The target is a DUF465 domain-containing protein from Burkholderiaceae.

Target sequence: MQHAYDADTVAIQSQIARLQDEHHDLDCLVNRVAGVPGMSDLELQRLKKRKLKVKDTITLLQLQLGPDTNH

Starting nanobody (VHH), numbered sequentially along the chain: EVQLVESGGGLVQAGGSLRLFCAASGFTFSDYFMSWLRQAPGKRREWVALIARSGITAYADSVKDRFTISRDNAKNTVSLQMNSLKPEDTAIYFCARLRPGGTGNFLEAVAYWGQGTQVTVSS

The predicted pose of the binder on its target:
Amino acid sequence: MQHAYDADTVAIQSQIARLQDEHHDLDCLVNRVAGVPGMSDLELQRLKKRKLKVKDTITLLQLQLGPDTNH
Amino acid sequence: EVQLVESGGGLVQAGGSLRLFCAASGFTFSDYFMSWLRQAPGKRREWVALIARSGITAYADSVKDRFTISRDNAKNTVSLQMNSLKPEDTAIYFCARLRPGGTGNFLEAVAYWGQGTQVTVSS
Repeated sequence: MQHAYDADTVAIQSQIARLQDEHHDLDCLVNRVAGVPGMSDLELQRLKKRKLKVKDTITLLQLQLGPDTNH
Repeated sequence: EVQLVESGGGLVQAGGSLRLFCAASGFTFSDYFMSWLRQAPGKRREWVALIARSGITAYADSVKDRFTISRDNAKNTVSLQMNSLKPEDTAIYFCARLRPGGTGNFLEAVAYWGQGTQVTVSS
């Protein structure tokens, strides 16, 4: 368990976990504000674009880890 | 018990600024989205701003670029910096919490809000 990976691998895994939490928050936020009076389509699109960018970043970081370290 | 206590309201001239604060207790603050709502005399309650657990924000069109919501999970506070205030911003402002999960109009789902703080913007 301890030190199964080097320090760079642990740092990337921690960043992935933080981004996964952010992605979940973005998903919840989009669902909560969709159709609320006073919310413009532009603001909703901004949140959706950020959600996609976070997801893309997670994918890129997972590729850096490789299959043996990706659970 | 859940408590939300708003403060920082007052009388300000148009073009001025105010900062509202909300102190939260009785729940795990870092697990919830937080929101500001407002209600002007004779009008329905409307959404102003929302901040997610991670700090991601969303704003109503009427206040975007003038208001800034922020949170401090260490102090269990949420704040609303209001700049370039207009007479139409006159309202009682309420702090509310919201679970992250779920769908639909959260104005119907908001279960806890404080007593409110009055903001009056004069010409």

Every structure and effect reported here is computed, not measured, and rests on a model's assessment of the predicted interface.

For the F33K mutant, the predicted strength of binding shrinks sharply. In the starting binder, F33 of CDR1 lies against D25, C28 and L29 on a target helix, whereas with lysine the complex cannot be modelled with confidence. Lysine might pair with the aspartate, but a flexible, charged chain is probably a poor cover for the nonpolar cysteine and leucine. The start remains the running best.

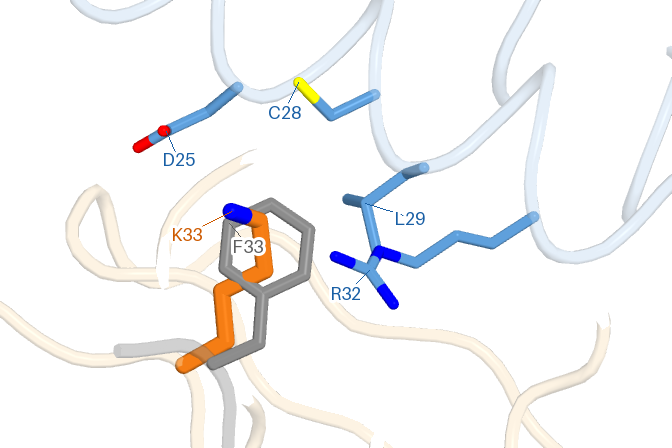
F33K is shown with the old side chain in gray, the new one in orange and target residues D25, C28, L29 and R32 in blue. These views use one predicted model apiece and draw its polar contacts as dashes; the description keeps to bonds found in a majority of the models.

A58S leaves the nanobody a weaker binder in the prediction. The methyl group of A58, in CDR2, touches target L29, and the serine mutant has no reliable placement. The added hydroxyl may be costly to bury beside a leucine, and alanine is retained.

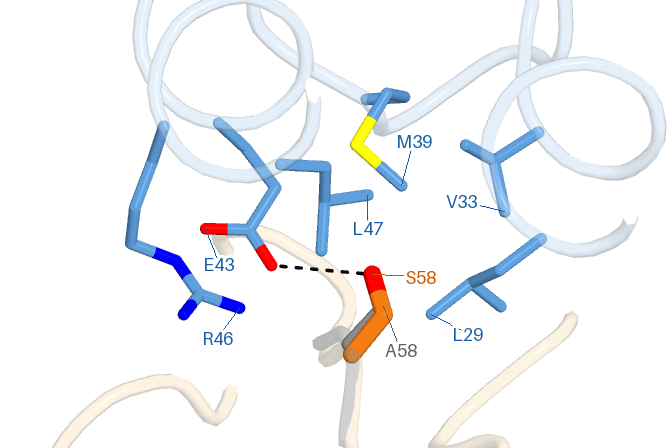
A58S is shown with target residues L29, V33, M39, E43, R46 and L47.

On this prediction, R53H with S54N would make binding weaker. Both original CDR2 residues hold target D25, R53 by a salt bridge and S54 by a hydrogen bond, and each adds a backbone hydrogen bond. The mutant's pose is uncertain. Disruption around the aspartate is a reasonable explanation, but the two swaps cannot be separated here, and neither is kept.

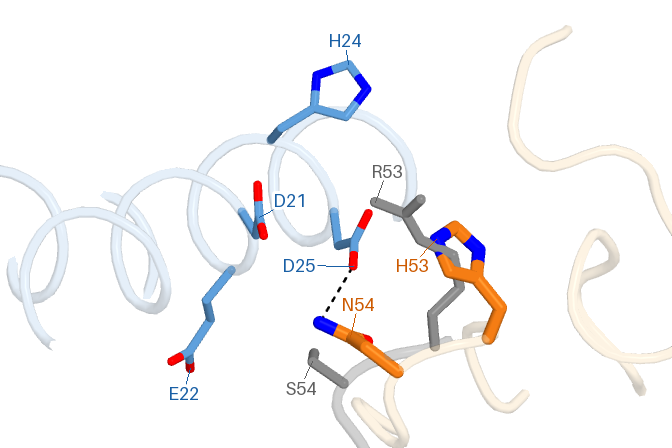
R53H and S54N are shown with target residues D21, E22, H24 and D25.

The binder is altered by G102S, and its modelled grip on the target stays about as it was. G102, in CDR3, only grazes target N31 and R32. Serine rests against target C28 and N31 and makes a backbone hydrogen bond to R32, as binder T103 and G104 now also do, while binder F106 loses its packing on that arginine. The added contacts bring no clear benefit, and the running best is unchanged.

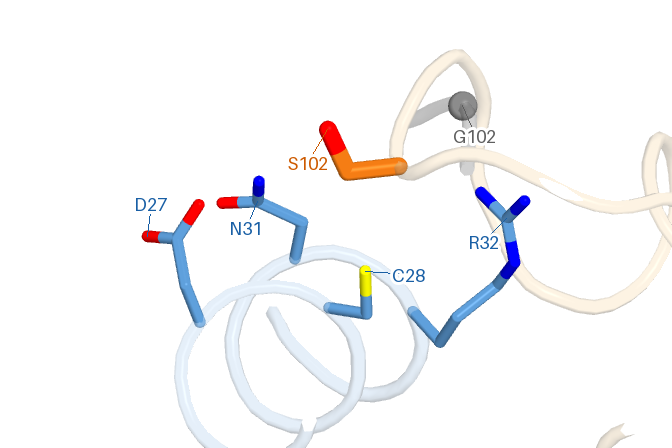
G102S is shown with target residues D27, C28, N31 and R32.

After S54T and P100K, the predicted interface is plausibly more stable. T54 preserves the serine's hydrogen bonds to target D25 and adds packing against D21 and D25. In CDR3, P100 touches target C28, whereas K100 only brushes R32. Binder G104 also gains a backbone hydrogen bond to target R32, and framework D61 settles against target G38 and M39. Threonine's extra methyl may improve the fit while its hydroxyl keeps working, although neither swap is tested alone. Both enter the running best.

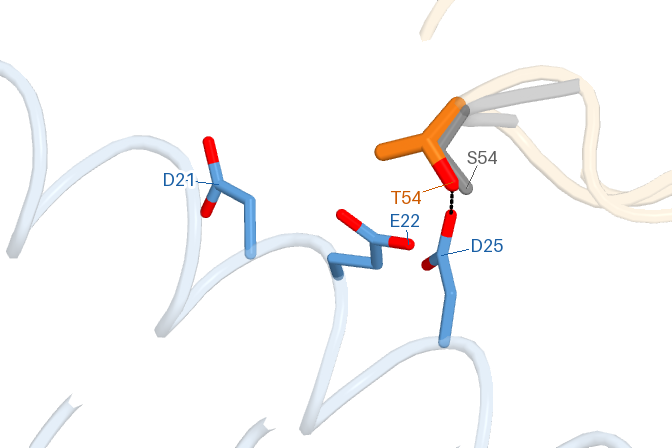
S54T is shown with target residues D21, E22 and D25.

For the T54N mutant, computed binding strength falls steeply. T54 both nestles against target D21 and D25 and hydrogen-bonds to the latter, and no trustworthy pose emerges with asparagine. An amide can also donate hydrogen bonds, but its reach and shape probably do not suit a site that accepts the short hydroxyl side chains of serine and threonine. T54 stays.

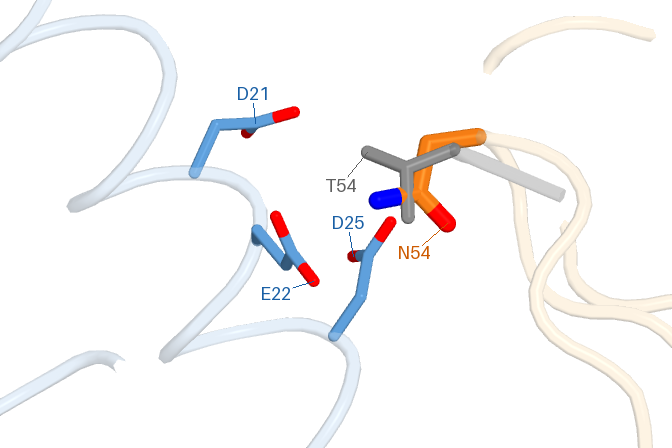
T54N is shown with target residues D21, E22 and D25.

A58D is expected to leave the nanobody a much weaker binder. The contact between binder A58 and target L29 gives way to a complex too uncertain to interpret. Together with the serine result, this suggests a tight, nonpolar site, where a carboxylate would be especially hard to strip of water. The swap is discarded.

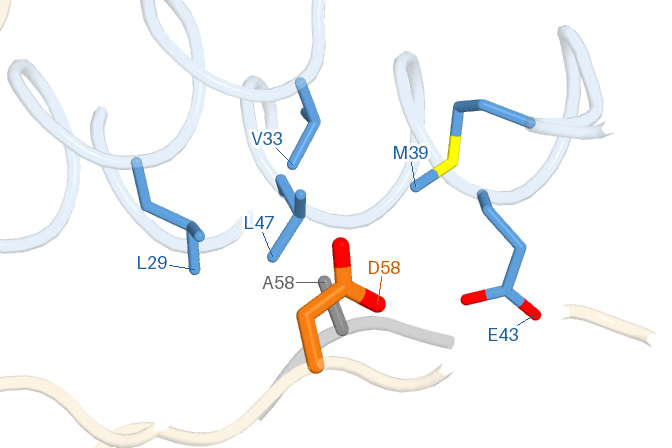
A58D is shown with target residues L29, V33, M39, E43 and L47.

On this prediction, A52H would make binding far weaker. A52, in CDR2, sits against target D25, the residue also held by binder R53 and T54. The mutant cannot be placed reliably, but an imidazole ring may simply be too large for this close approach. The running best keeps its alanine.

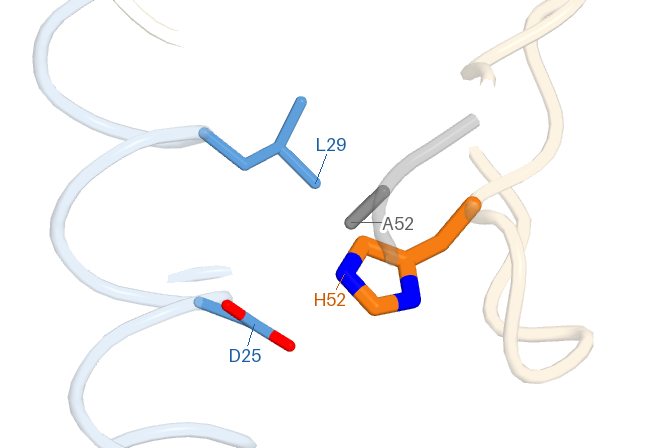
A52H is shown with target residues D25 and L29.

The binder is altered by R53N and G102Q, and its predicted grip is thereby greatly loosened. In the running best, R53 forms salt bridges with target D21 and D25, and G102 makes a backbone hydrogen bond to target N31. The mutant yields no dependable structure. Loss of the positive charge beside two aspartates is a likely factor, though glutamine could also disturb CDR3. Neither swap is carried forward.

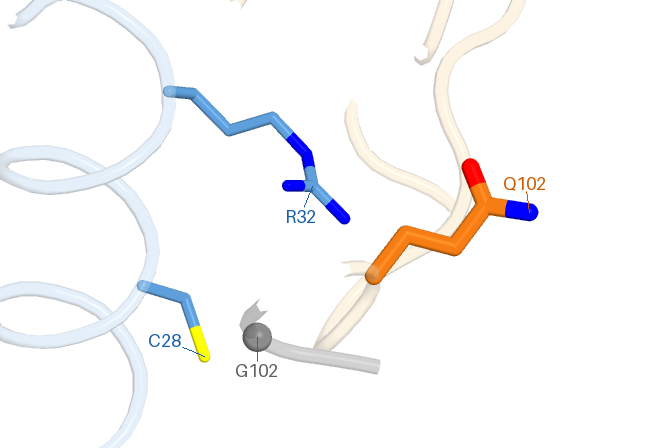
G102Q is shown with target residues C28 and R32.

After I56Q and A109Y, the modelled interface is plausibly far less stable. I56, in CDR2, fits among target E22, L26, L29 and R50, while A109, in CDR3, touches target R32. No convincing arrangement is found for the mutant. Glutamine may be too polar for the two leucines, tyrosine may crowd the arginine, or both may apply. The pair is dropped.

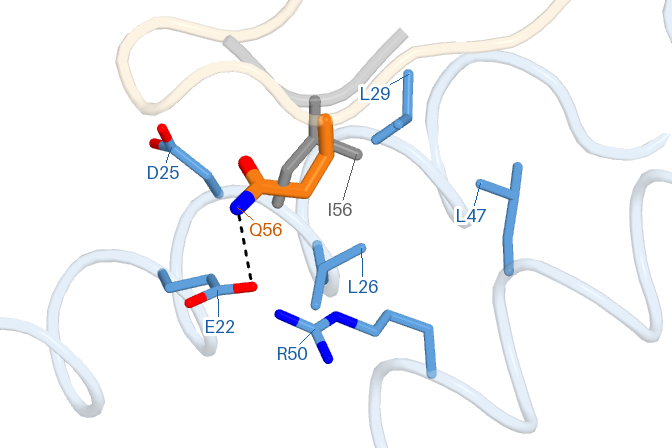
I56Q is shown with target residues E22, D25, L26, L29, L47 and R50.

For the G104E mutant, the predicted strength of binding persists at about the same level. Glycine and glutamate both hydrogen-bond to target R32 through the backbone, and the new carboxylate forms no salt bridge, which may explain the indifference. Binder A52 gains contact with target L29, while binder D61 loses its packing against target G38 and M39. G104 is retained.

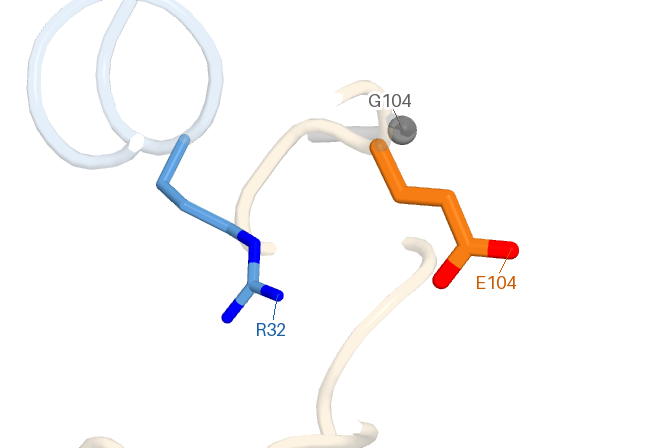
G104E is shown with target residue R32.

L107F leaves the nanobody a stronger binder in the model. L107, in CDR3, has no consistent contact with the target, whereas phenylalanine reaches V36 in a target loop. The larger ring presumably covers nonpolar surface that leucine misses, outweighing the lost contact between binder D61 and target M39. This mutant becomes the running best.

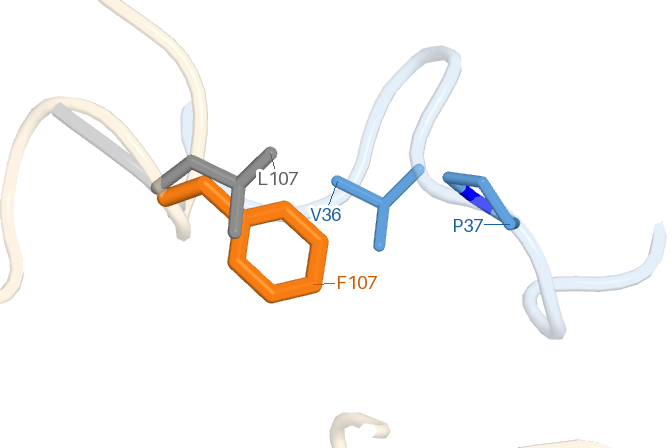
L107F is shown with target residues V36 and P37.

On this prediction, Y59G would make binding little different. Y59, in CDR2, makes a backbone hydrogen bond to target E43, while glycine only skims M39 and E43. The salt bridge from framework K64 to target E43 also disappears. Neither the tyrosine ring nor these links to the glutamate appear essential, but the swap is not adopted.

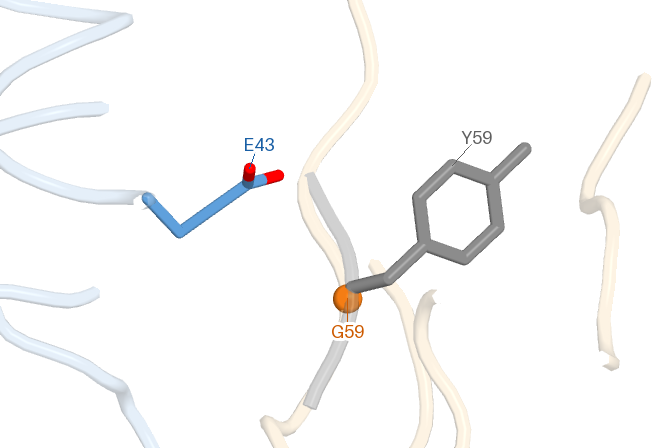
Y59G is shown with target residue E43.

The binder is altered by R53Y, which greatly loosens its computed grip. Arginine holds target D25 through a salt bridge, packing and a backbone hydrogen bond, whereas tyrosine hardly meets it. Binder I56 also loses contact with target L29 and R50, and binder T103 loses a backbone hydrogen bond to target R32. A new salt bridge from binder K100 to target D25 apparently cannot compensate, suggesting that the placement of the charge matters. R53 stays.

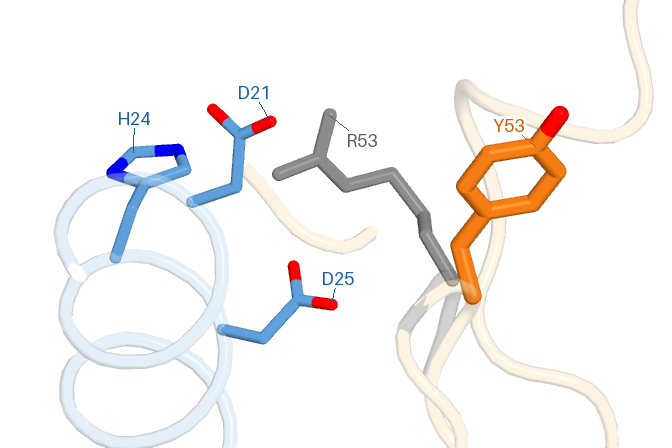
R53Y is shown with target residues D21, H24 and D25.

After F33H and L98I, the predicted interface is plausibly much less stable. H33 keeps the phenylalanine's contacts with target D25 and L29 but loses C28. In CDR3, L98 lies against target R32, which I98 scarcely reaches. Binder A52 loses its packing on target D25 and binder R53 its backbone hydrogen bond there, while new contacts form at target V36 and G38. A smaller, more polar ring, an earlier branch in the side chain, or both may shift the binder on the helix. Neither swap is kept.

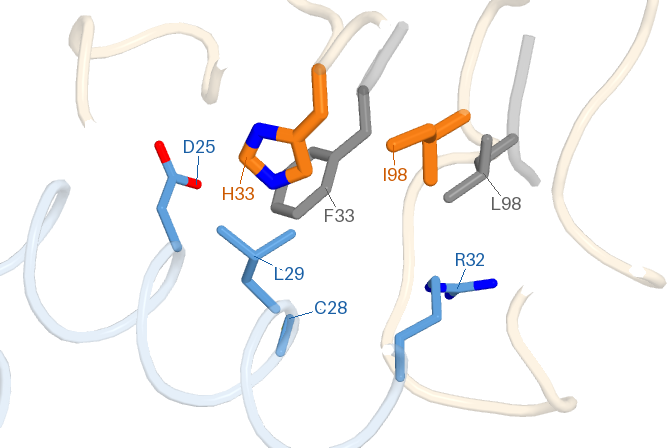
F33H and L98I are shown with target residues D25, C28, L29 and R32.

For the F106V mutant, the predicted strength of binding grows. Both residues make a backbone-to-backbone hydrogen bond from CDR3 to target R32, but valine also lies against target V36. Its compact side chain may fit better beside binder F107, which touches the same target valine. The swap joins the running best.

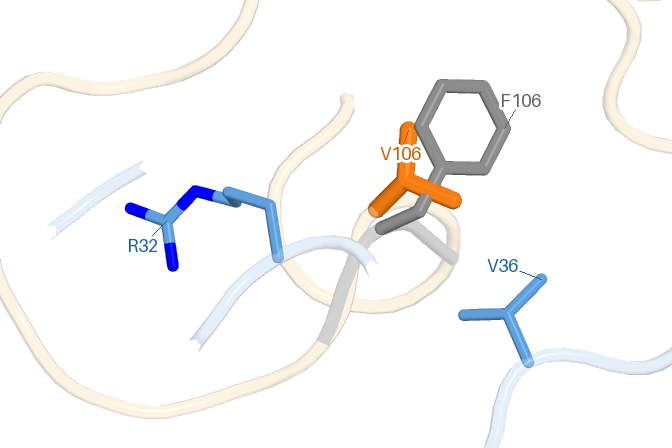
F106V is shown with target residues R32 and V36.

A109P is predicted to leave the nanobody a far weaker binder. A109 touches target R32, whereas proline makes no lasting contact with the target. That arginine also loses its packing with binder L50 and its backbone hydrogen bond from binder G104, although it gains contact with binder F33. Proline restricts the backbone and lacks an amide hydrogen, so it may distort the way CDR3 wraps the arginine. Alanine is retained.

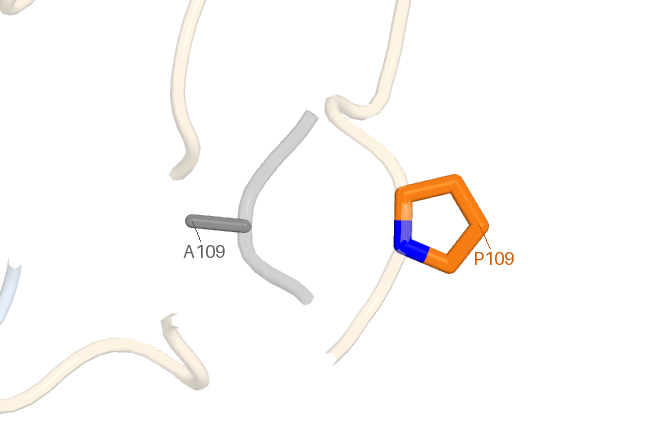
A109P is shown with the old binder laid onto the new pose and no target residue close enough to be drawn.

The best design overall carries S54T, P100K, F106V and L107F. Its interface is modelled with confidence, and it is predicted to bind far better than the start.

Final sequence: EVQLVESGGGLVQAGGSLRLFCAASGFTFSDYFMSWLRQAPGKRREWVALIARTGITAYADSVKDRFTISRDNAKNTVSLQMNSLKPEDTAIYFCARLRKGGTGNVFEAVAYWGQGTQVTVSS

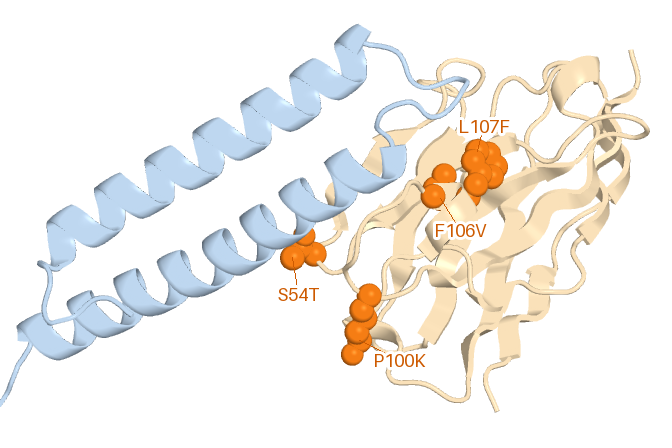
The whole final complex is shown with the target in pale blue, the binder in pale orange and the side chains that differ from the start as orange spheres.

The predictions favor a binder that meets the acidic target residues D21 and D25 with arginine at position 53, a small residue at 52 and a short hydroxyl side chain at 54, threonine in the best design. Around target L26, C28 and L29, they favor nonpolar side chains of suitable size, namely binder F33, I56 and A58. Target R32 is held by backbone hydrogen bonds from binder R99, G101, G104 and V106, with packing from L50, L98 and A109. At target V36, hydrophobic contact from binder V106 and F107 is preferred, each supported by a single swap. Framework W47 and D61 also contact the target loop, but are not varied.

Single swaps argue against lysine at binder position 33, histidine at 52, tyrosine at 53, asparagine at 54, polar or acidic residues at 58 and proline at 109. The evidence against glutamine at 56 and isoleucine at 98 is less direct, since it comes only from paired swaps. Binder positions 59, 102 and 104 tolerate glycine, serine and glutamate, respectively, with no clear change in predicted binding.